# An antibody Fv against a Comamonas phage tail assembly protein

The target is a phage tail assembly protein from Comamonas, or possibly one domain of it. The site is mostly helical, with some adjoining loops and the C-terminal tail. All structures and binding effects here are computed, and none should be taken as an experimental finding.

Target sequence: MSNKTVENNDNSKSVTLDTPLTLPSGTVITTVIVRKPSAGALRGLALSDLLRLQTDAIQTILPRVTEPMIVKQEVQNLDPADLVQLGTAVSSFLLPKADRADFQSE

Starting Fv: VH: QVQLKQSGPGLVQPSQSLSITCTVSGFSLTSYSVHWVRQSPGKGLEWLGVIMKSGFTFYNTPFTSRLSINKDNSKSQVFFKMNSLQSNDTAIYYCARMVLRRKGQDEYWGQGTLVTVSA VL: DILLTQSPVILSVSPGERVSFSCRASQSVGNAVHWYQQRTNGSPRLLIKYSSTLADGIPSRFSGSGSGTDFTLSINSVESEDIADYYCQQPNPLILTFGAGTKLELK

Structure prediction before any mutation:
Amino acid sequence: MSNKTVENNDNSKSVTLDTPLTLPSGTVITTVIVRKPSAGALRGLALSDLLRLQTDAIQTILPRVTEPMIVKQEVQNLDPADLVQLGTAVSSFLLPKADRADFQSE
Amino acid sequence: QVQLKQSGPGLVQPSQSLSITCTVSGFSLTSYSVHWVRQSPGKGLEWLGVIMKSGFTFYNTPFTSRLSINKDNSKSQVFFKMNSLQSNDTAIYYCARMVLRRKGQDEYWGQGTLVTVSA
Amino acid sequence: DILLTQSPVILSVSPGERVSFSCRASQSVGNAVHWYQQRTNGSPRLLIKYSSTLADGIPSRFSGSGSGTDFTLSINSVESEDIADYYCQQPNPLILTFGAGTKLELK
């Protein structure tokens, strides 16, 4: 389970949580797929706020782009380091493809 | 071999604009981002913004309304412009090619440009 | 923004002594902390990248360690040419931040 390989590409990124998230159903989420935001997923959000990792902006967009979906209530229960990890994955899609390497771990 | 050379020192009157040209050699602006940092006694080292190899720009929040960074790839020049200077903008301004999150990248700084905003 | 807090503000040492500089981040940055030296009238000079990797041309008396939020720069035997200001920096992800610095001086 912890060694599962998940495909990364131009439209999605796999993020392994430092602190697994337990849902009310008892399901434990250890890996989250972050999808490239559509224009609709960006509604009501400033791109600059996402690129600055503003907490409110990241918490708002995550339910729109995560698989499995992390609903807004559960986003508030994320470990802060995982919120940053997920926010960084989202923000990386907002840069031109040529520039993304400067902001992703090698 | 890699160098970033900045235009000389400046005296700026309050509310006027600052312009600095950073001329790079030993690398292409189509391959590397150039960052701008200033250093003042009151705030130390403060990141101002970046122009990326694609031409995308991003500025630190306090400067978004008055900072403009542009470049001419064919002339290997990066142009820094900041409007509405006040006395607390007195600082040494640097352009730099930074490591960031790319482990194989070396880092190079310009010589700095002292900018004094008169009272 | 990620805040970097450096301590102490000033370190006063004799040549040959071991010295350590502290940098604390307000949230985890993994190993993404870089250390800089700045001598009087000089530009910042990269010393340590990624918490512990010496930059090219840096003497082996410099070392770095730490991950997460707590980072340390060390000089195992201070030389007079090491008199400078020392800064930590993090590159997360678009907004870079620097610590306020620690001044190293000779007694």

Numbering runs sequentially along each chain, with no antibody scheme. Binder residues are marked VH or VL, and unmarked residues are the target's. At the start, CDR-H2 lies along L95, P96, A98 and D99 and reaches across to R52. CDR-H3 meets D102, F103 and E106, while CDR-L3 rests against L51, R52, L53, L95 and F103.

## The VH loops and the C-terminal stretch

The first mutant changes F to V at VH position 56, an edit predicted to reduce affinity. The phenylalanine lies against L95 and P96, and with valine there is no reliable model of the complex. A short, branched side chain probably cannot cover the surface that the ring does.

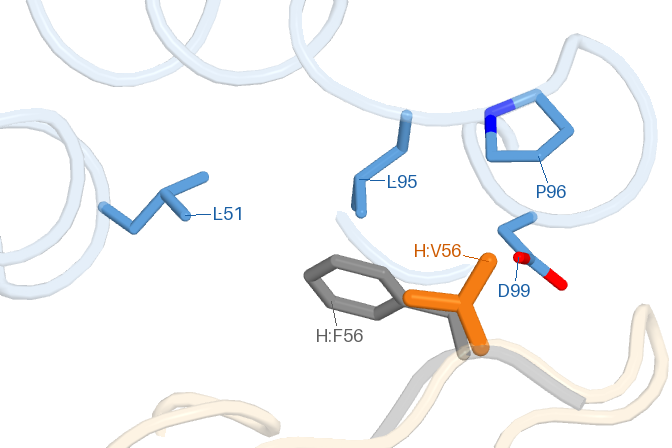
F to V at VH 56 near L51, L95, P96 and D99, with the old side chain gray, the new one orange and target residues blue. In every panel, a dashed line is a polar contact in that particular model; the text goes by what most predictions agree on, which may be fewer bonds.

Should R to K at VH position 101 be adopted, the target is expected to be held about as tightly. The arginine leans on F103, whereas lysine contacts A101 and D102 and hydrogen-bonds to the A101 backbone. Next door, VH R102 loses its packing and salt bridge with D102. The trade seems even, and the starting design remains the running best.

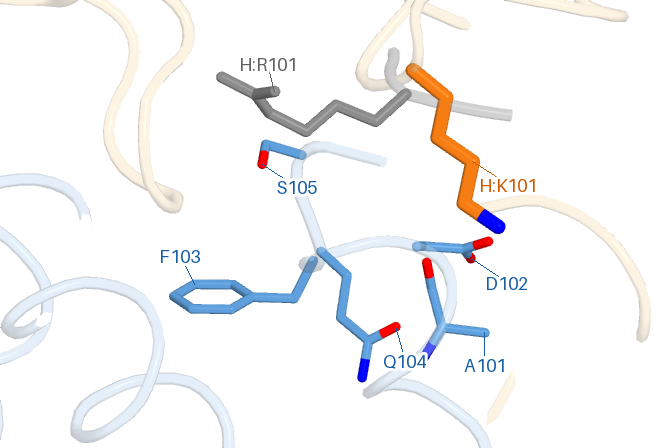
R to K at VH 101, with target A101, D102 and F103.

## The VL edge and the opposite flank

With K to N at VH position 103, S to N at VL position 28 and N to V at VL position 92, the predicted association seems to hold. VL N28 reaches P80, A81 and V84, where serine had no lasting contact, and VL 92 only grazes L53, V84 and T88 either way. VH M52 picks up L95, but the backbone hydrogen bond from VH 103 to E106 goes, as does the hold of VH R102 on D102. Gains and losses may cancel, and the edits are not kept.

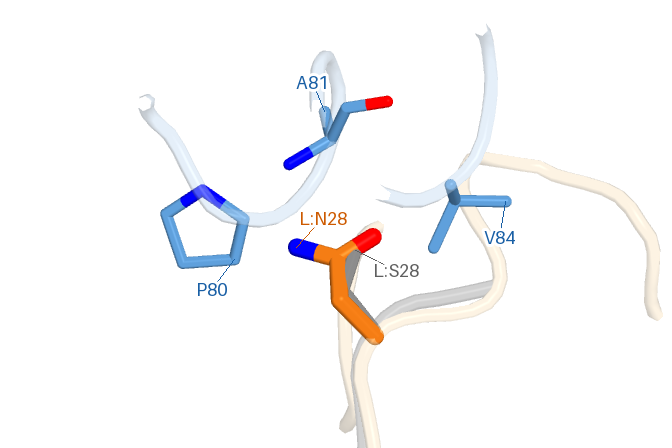
S to N at VL 28 beside P80, A81 and V84, with the old binder laid onto the new pose.

If K to N at VH position 103 comes with G to L at VL position 30 and P to A at VL position 93, computed binding goes up. Glycine offered the target nothing steady, whereas VL L30 covers A81, V84 and Q85, a helical face well suited to an aliphatic side chain. VL A93 keeps the proline's contact with L53 and trades F103 for R52, while VH N103 only brushes E106. Among other shifts, VH K53 exchanges its hydrogen bond to A98 for a salt bridge with D102, and VH F58 gains L95. The new leucine is an attractive explanation, but it is not tested alone. All three edits enter the running best.

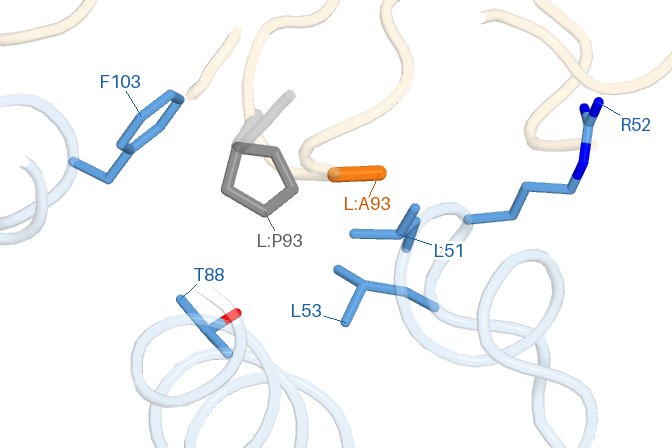
P to A at VL 93, with target R52, L53 and F103.

Next come S to T at VH position 54, F to M at VH position 56 and N to H at VL position 31. The predicted verdict is a large loss, with no dependable pose. VH S54 had hydrogen-bonded to D99 through both backbone and side chain, and VH F56 had covered L95 and P96, while VL N31 had no regular partner. Disturbing two neighboring contact residues is a plausible cause, though the edits cannot be separated.

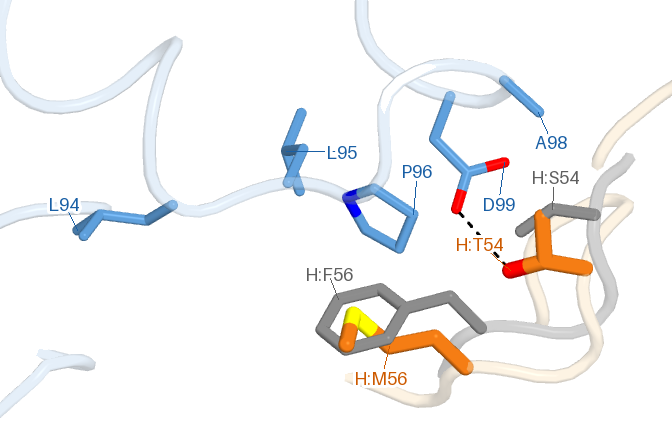
S to T at VH 54 and F to M at VH 56, near L95, P96 and D99.

The mutant combining R to E at VH position 102, Q to E at VL position 27 and N to P at VL position 92 is predicted to be strongly affinity-reducing. It too yields no trustworthy complex. In the running best, VL Q27 hydrogen-bonds to the L53 backbone, VL N92 makes glancing contacts and VH R102 has none that persists. Glutamate lacks glutamine's side-chain donor, added negative charge may sit badly near the acidic tail, and proline constrains a loop. Any of these could contribute.

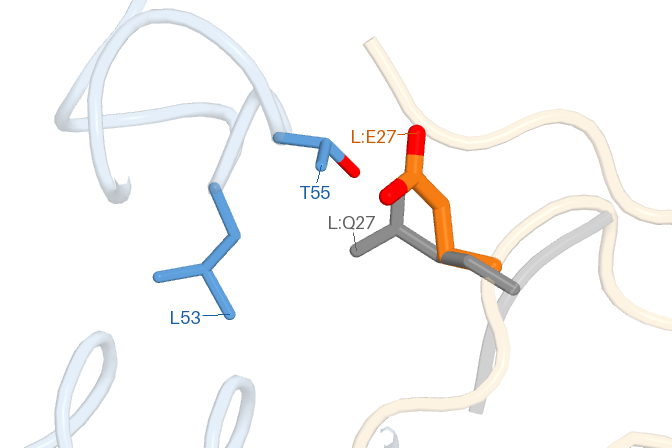
Q to E at VL 27 near L53 and T55, with the mutant laid onto the earlier design's pose.

Should F to L at VH position 56 be adopted alone, the target is expected to be held far more weakly. Once more the ring on L95 and P96 is gone and no convincing pose emerges. Valine, methionine and leucine are all hydrophobic, so I infer that this spot needs the breadth or flatness of the ring.

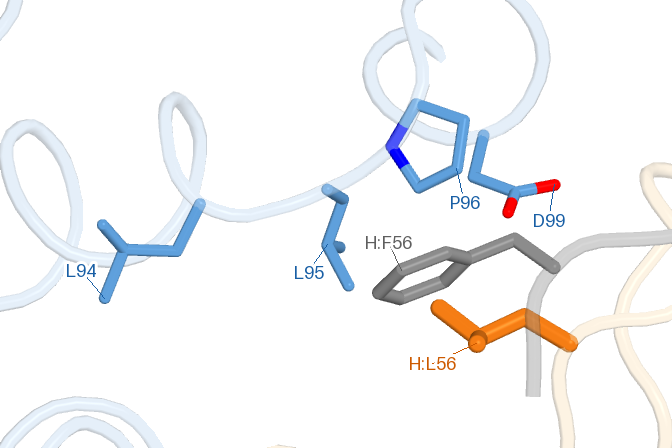
F to L at VH 56, with target L94, L95, P96 and D99.

With S to N at VL position 28 on its own, the modelled association seems to improve. Serine only skims A81 and V84, while the longer asparagine settles against P80, although VH R101 gives up a hydrogen bond to the A101 backbone. The extra reach presumably extends the interface along this helix, a benefit not apparent in the earlier combination. This mutant becomes the running best.

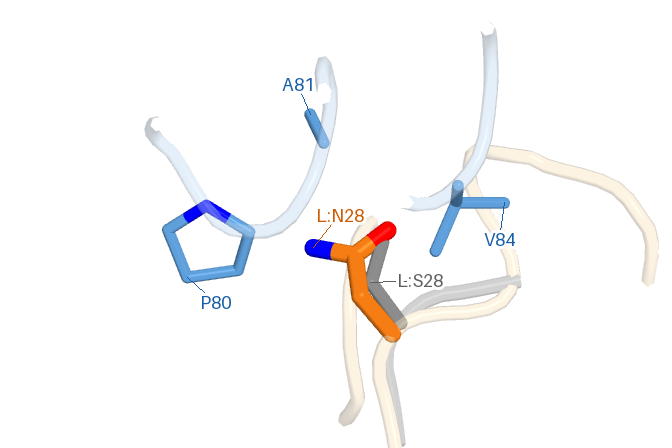
S to N at VL 28, with target P80, A81 and V84.

## CDR-H3 and CDR-H2 around D102 and F103

If L to T at VH position 100 is applied, predicted binding stays roughly flat. Leucine rests on F103, and the smaller, more polar threonine rests on D102. Either contact appears to serve, and the running best keeps its leucine.

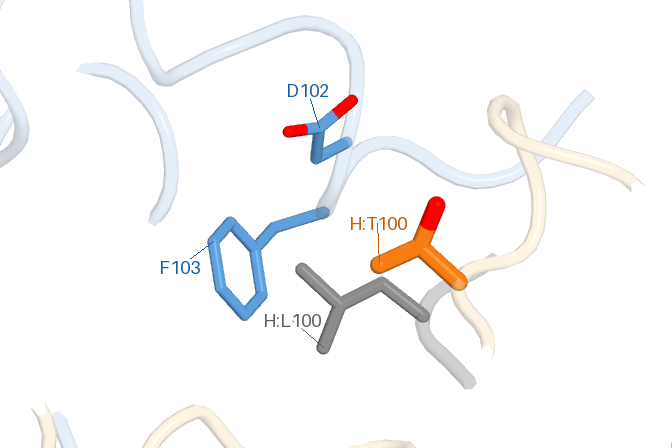
L to T at VH 100, with target D102 and F103.

Then come L to P at VH position 100, R to P at VH position 101 and L to F at VL position 94. The computed verdict is a loss. VH 100 shifts from F103 to D102. VH P101 still touches F103 but loses the main-chain hydrogen bond with D102, as one might expect of a residue with no amide hydrogen. VL F94 keeps the leucine's contacts with L51, S91, L95 and F103 and adds S92, yet both it and VL I95 lose their main-chain hydrogen bonds to L51. Added packing may not repay the lost backbone pairing, though no single edit can be blamed.

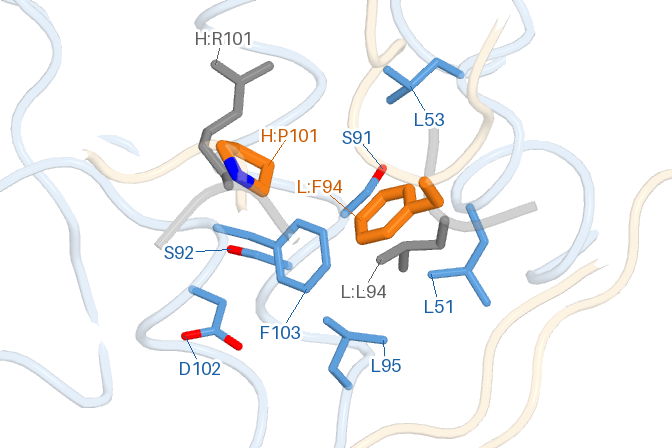
L to F at VL 94 and R to P at VH 101, with target L51, S91, S92, L95, D102 and F103.

R to K at VH position 102 is predicted to be affinity-neutral. In the current running best the arginine lies against D102, while lysine makes only passing contact with E106. The charge is conserved, and that particular packing seems to matter little. The edit is not carried forward.

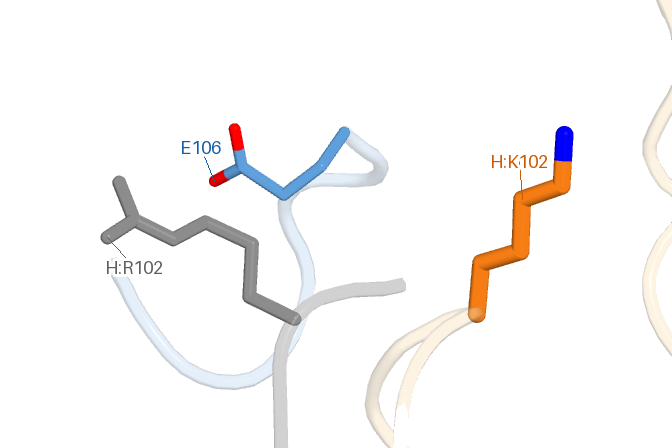
R to K at VH 102 near E106, with the old binder laid onto the new pose.

Should M to R at VH position 52 be adopted, the model has the target held much more weakly. Arginine touches D99 and F103 just as methionine does, with no salt bridge to show for its charge. Around it, VH S54 gains P96, but VH F58 loses L95, VH L100 loses F103 and VL I95 loses its backbone bond to L51. A bulky charged group probably unsettles this largely nonpolar center.

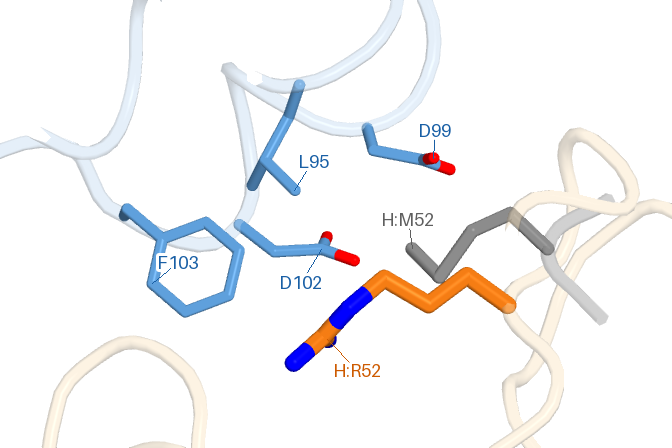
M to R at VH 52, with target L95, D99, D102 and F103.

With K to R at VH position 53, the predicted association seems to deteriorate. Locally that is surprising: lysine here only skirts A98, D99 and D102, whereas arginine presses on the first two and forms a salt bridge with D102. VH S33 also gains a hydrogen bond to D102. The cost may lie farther off, where VH F58 comes away from L95 and VL I95 from L51.

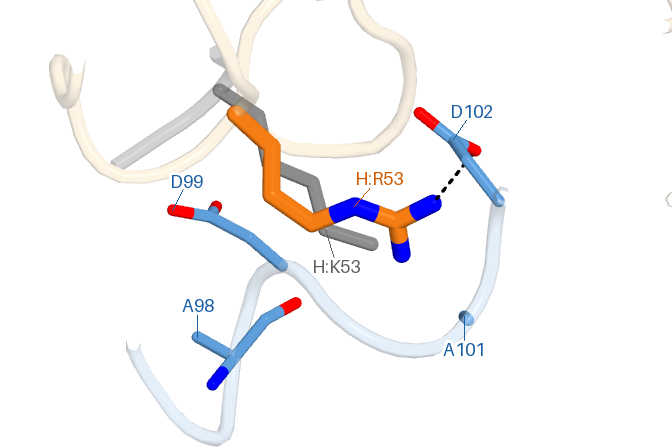
K to R at VH 53, with target A98, D99 and D102.

## CDR-L3 and its surroundings

If N to D at VL position 92 is applied, computed binding goes down sharply. Asparagine lightly touches L53, V84 and T88, and aspartate retains only the slight contact with L53. VH F58 loses L95, VH L100 loses F103 and VH N60 loses a hydrogen bond to R52. The shape is nearly unchanged, so the likely problem is an unpaired charge in mostly nonpolar surroundings.

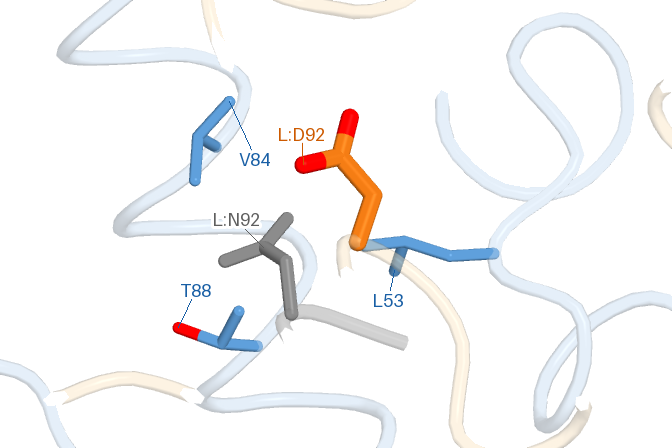
N to D at VL 92, with target L53, V84 and T88.

Now take N to V at VL position 92. The predicted verdict is a large gain, and this becomes the running best. Valine grazes the same residues as asparagine, so its own contacts do not explain the result. Elsewhere, VH S33 hydrogen-bonds to D102 and VH M52 packs against it, while VL A93 leaves L53. A small nonpolar residue may be cheaper to shield from water here, or may shape the loop better. Context seems to matter, since the earlier mutant containing this edit, which still had VL G30 and VL P93, showed no net gain.

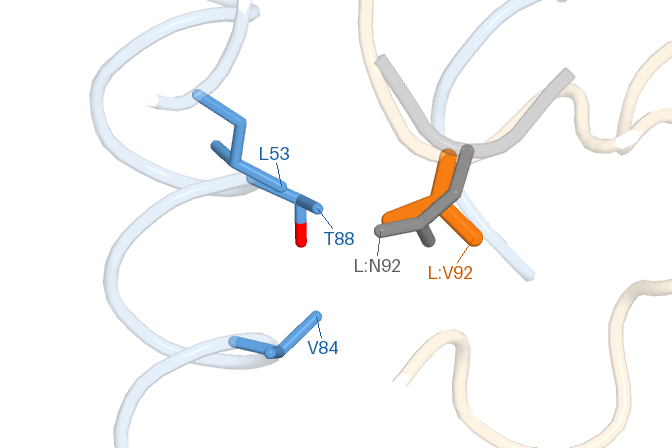
N to V at VL 92, with target L53, V84 and T88.

L to G at VL position 96 is predicted to reduce affinity severely. The leucine only just reaches F103, and glycine has no stable contact. VH F58 moves from L95 to L51, VH M52 leaves D102 and VL Q27 loses its hydrogen bond to L53. Such scattered effects suggest that the leucine supports CDR-L3 and its seating against VH.

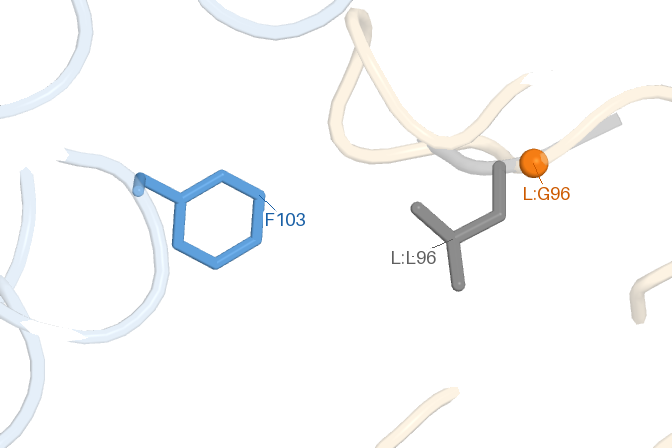
L to G at VL 96, with target F103.

Should R to P at VH position 102, N to S at VL position 28 and I to Q at VL position 95 be adopted together, the target is expected to be held more weakly. In the running best, VH R102 contacts A101 and forms a salt bridge with D102, whereas proline merely brushes Q104. VL S28 keeps P80 but loses A81. VL Q95 hydrogen-bonds to R52 but gives up the isoleucine's packing and backbone bond with L51, and VH F58 again leaves L95. Each edit removes something, so the cost may be shared.

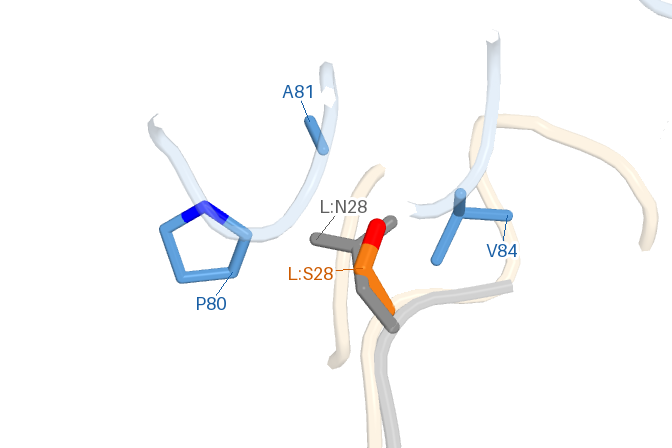
N to S at VL 28, with target P80, A81 and V84.

## What this target wants

The best design overall carries K to N at VH position 103 and, in VL, S to N at position 28, G to L at position 30, N to V at position 92 and P to A at position 93. It is predicted to bind far better than the start, with a confidently modelled interface.

Final Fv: VH: QVQLKQSGPGLVQPSQSLSITCTVSGFSLTSYSVHWVRQSPGKGLEWLGVIMKSGFTFYNTPFTSRLSINKDNSKSQVFFKMNSLQSNDTAIYYCARMVLRRNGQDEYWGQGTLVTVSA VL: DILLTQSPVILSVSPGERVSFSCRASQNVLNAVHWYQQRTNGSPRLLIKYSSTLADGIPSRFSGSGSGTDFTLSINSVESEDIADYYCQQPVALILTFGAGTKLELK

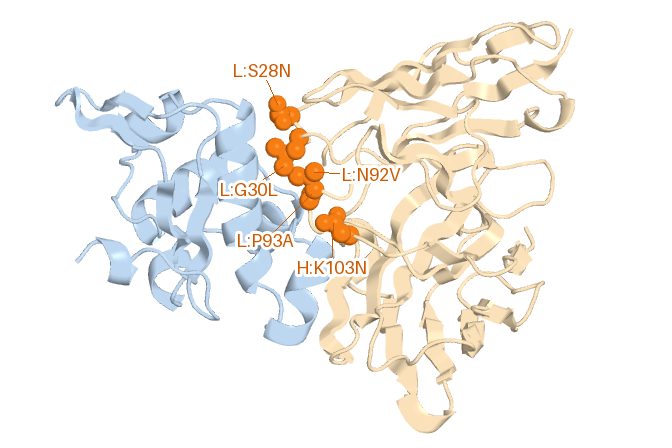
The whole final complex, with the target pale blue, the binder pale orange and the side chains that differ from the start as orange spheres.

The predictions favor nonpolar cover for L51, L95, P96 and F103, supplied by aromatic rings at VH 56 and 58, methionine at VH 52 and aliphatic residues at VL 94 and 95, which also pair with the L51 backbone. Leucine at VL 96 seems to support this arrangement. The helix from P80 to Q85 is well served by asparagine at VL 28 and leucine at VL 30, with a small nonpolar valine nearby at VL 92.

Around that center, the favored design offers hydrogen bonds from VH S54 to D99, VH S33 to D102, VH T61 to R52 and VL Q27 to the L53 backbone. CDR-H3 tolerates some change, accepting threonine at VH 100 or lysine at VH 101 or 102. The models argue against replacing the VH 56 ring with an aliphatic side chain, putting arginine at VH 52 or 53, placing aspartate at VL 92 or reducing VL 96 to glycine. Prolines in the CDR3 loops are suspect too, though they were introduced only alongside other edits. A new salt bridge or hydrogen bond appears to be worth little if it comes at the expense of packing on L51 and L95.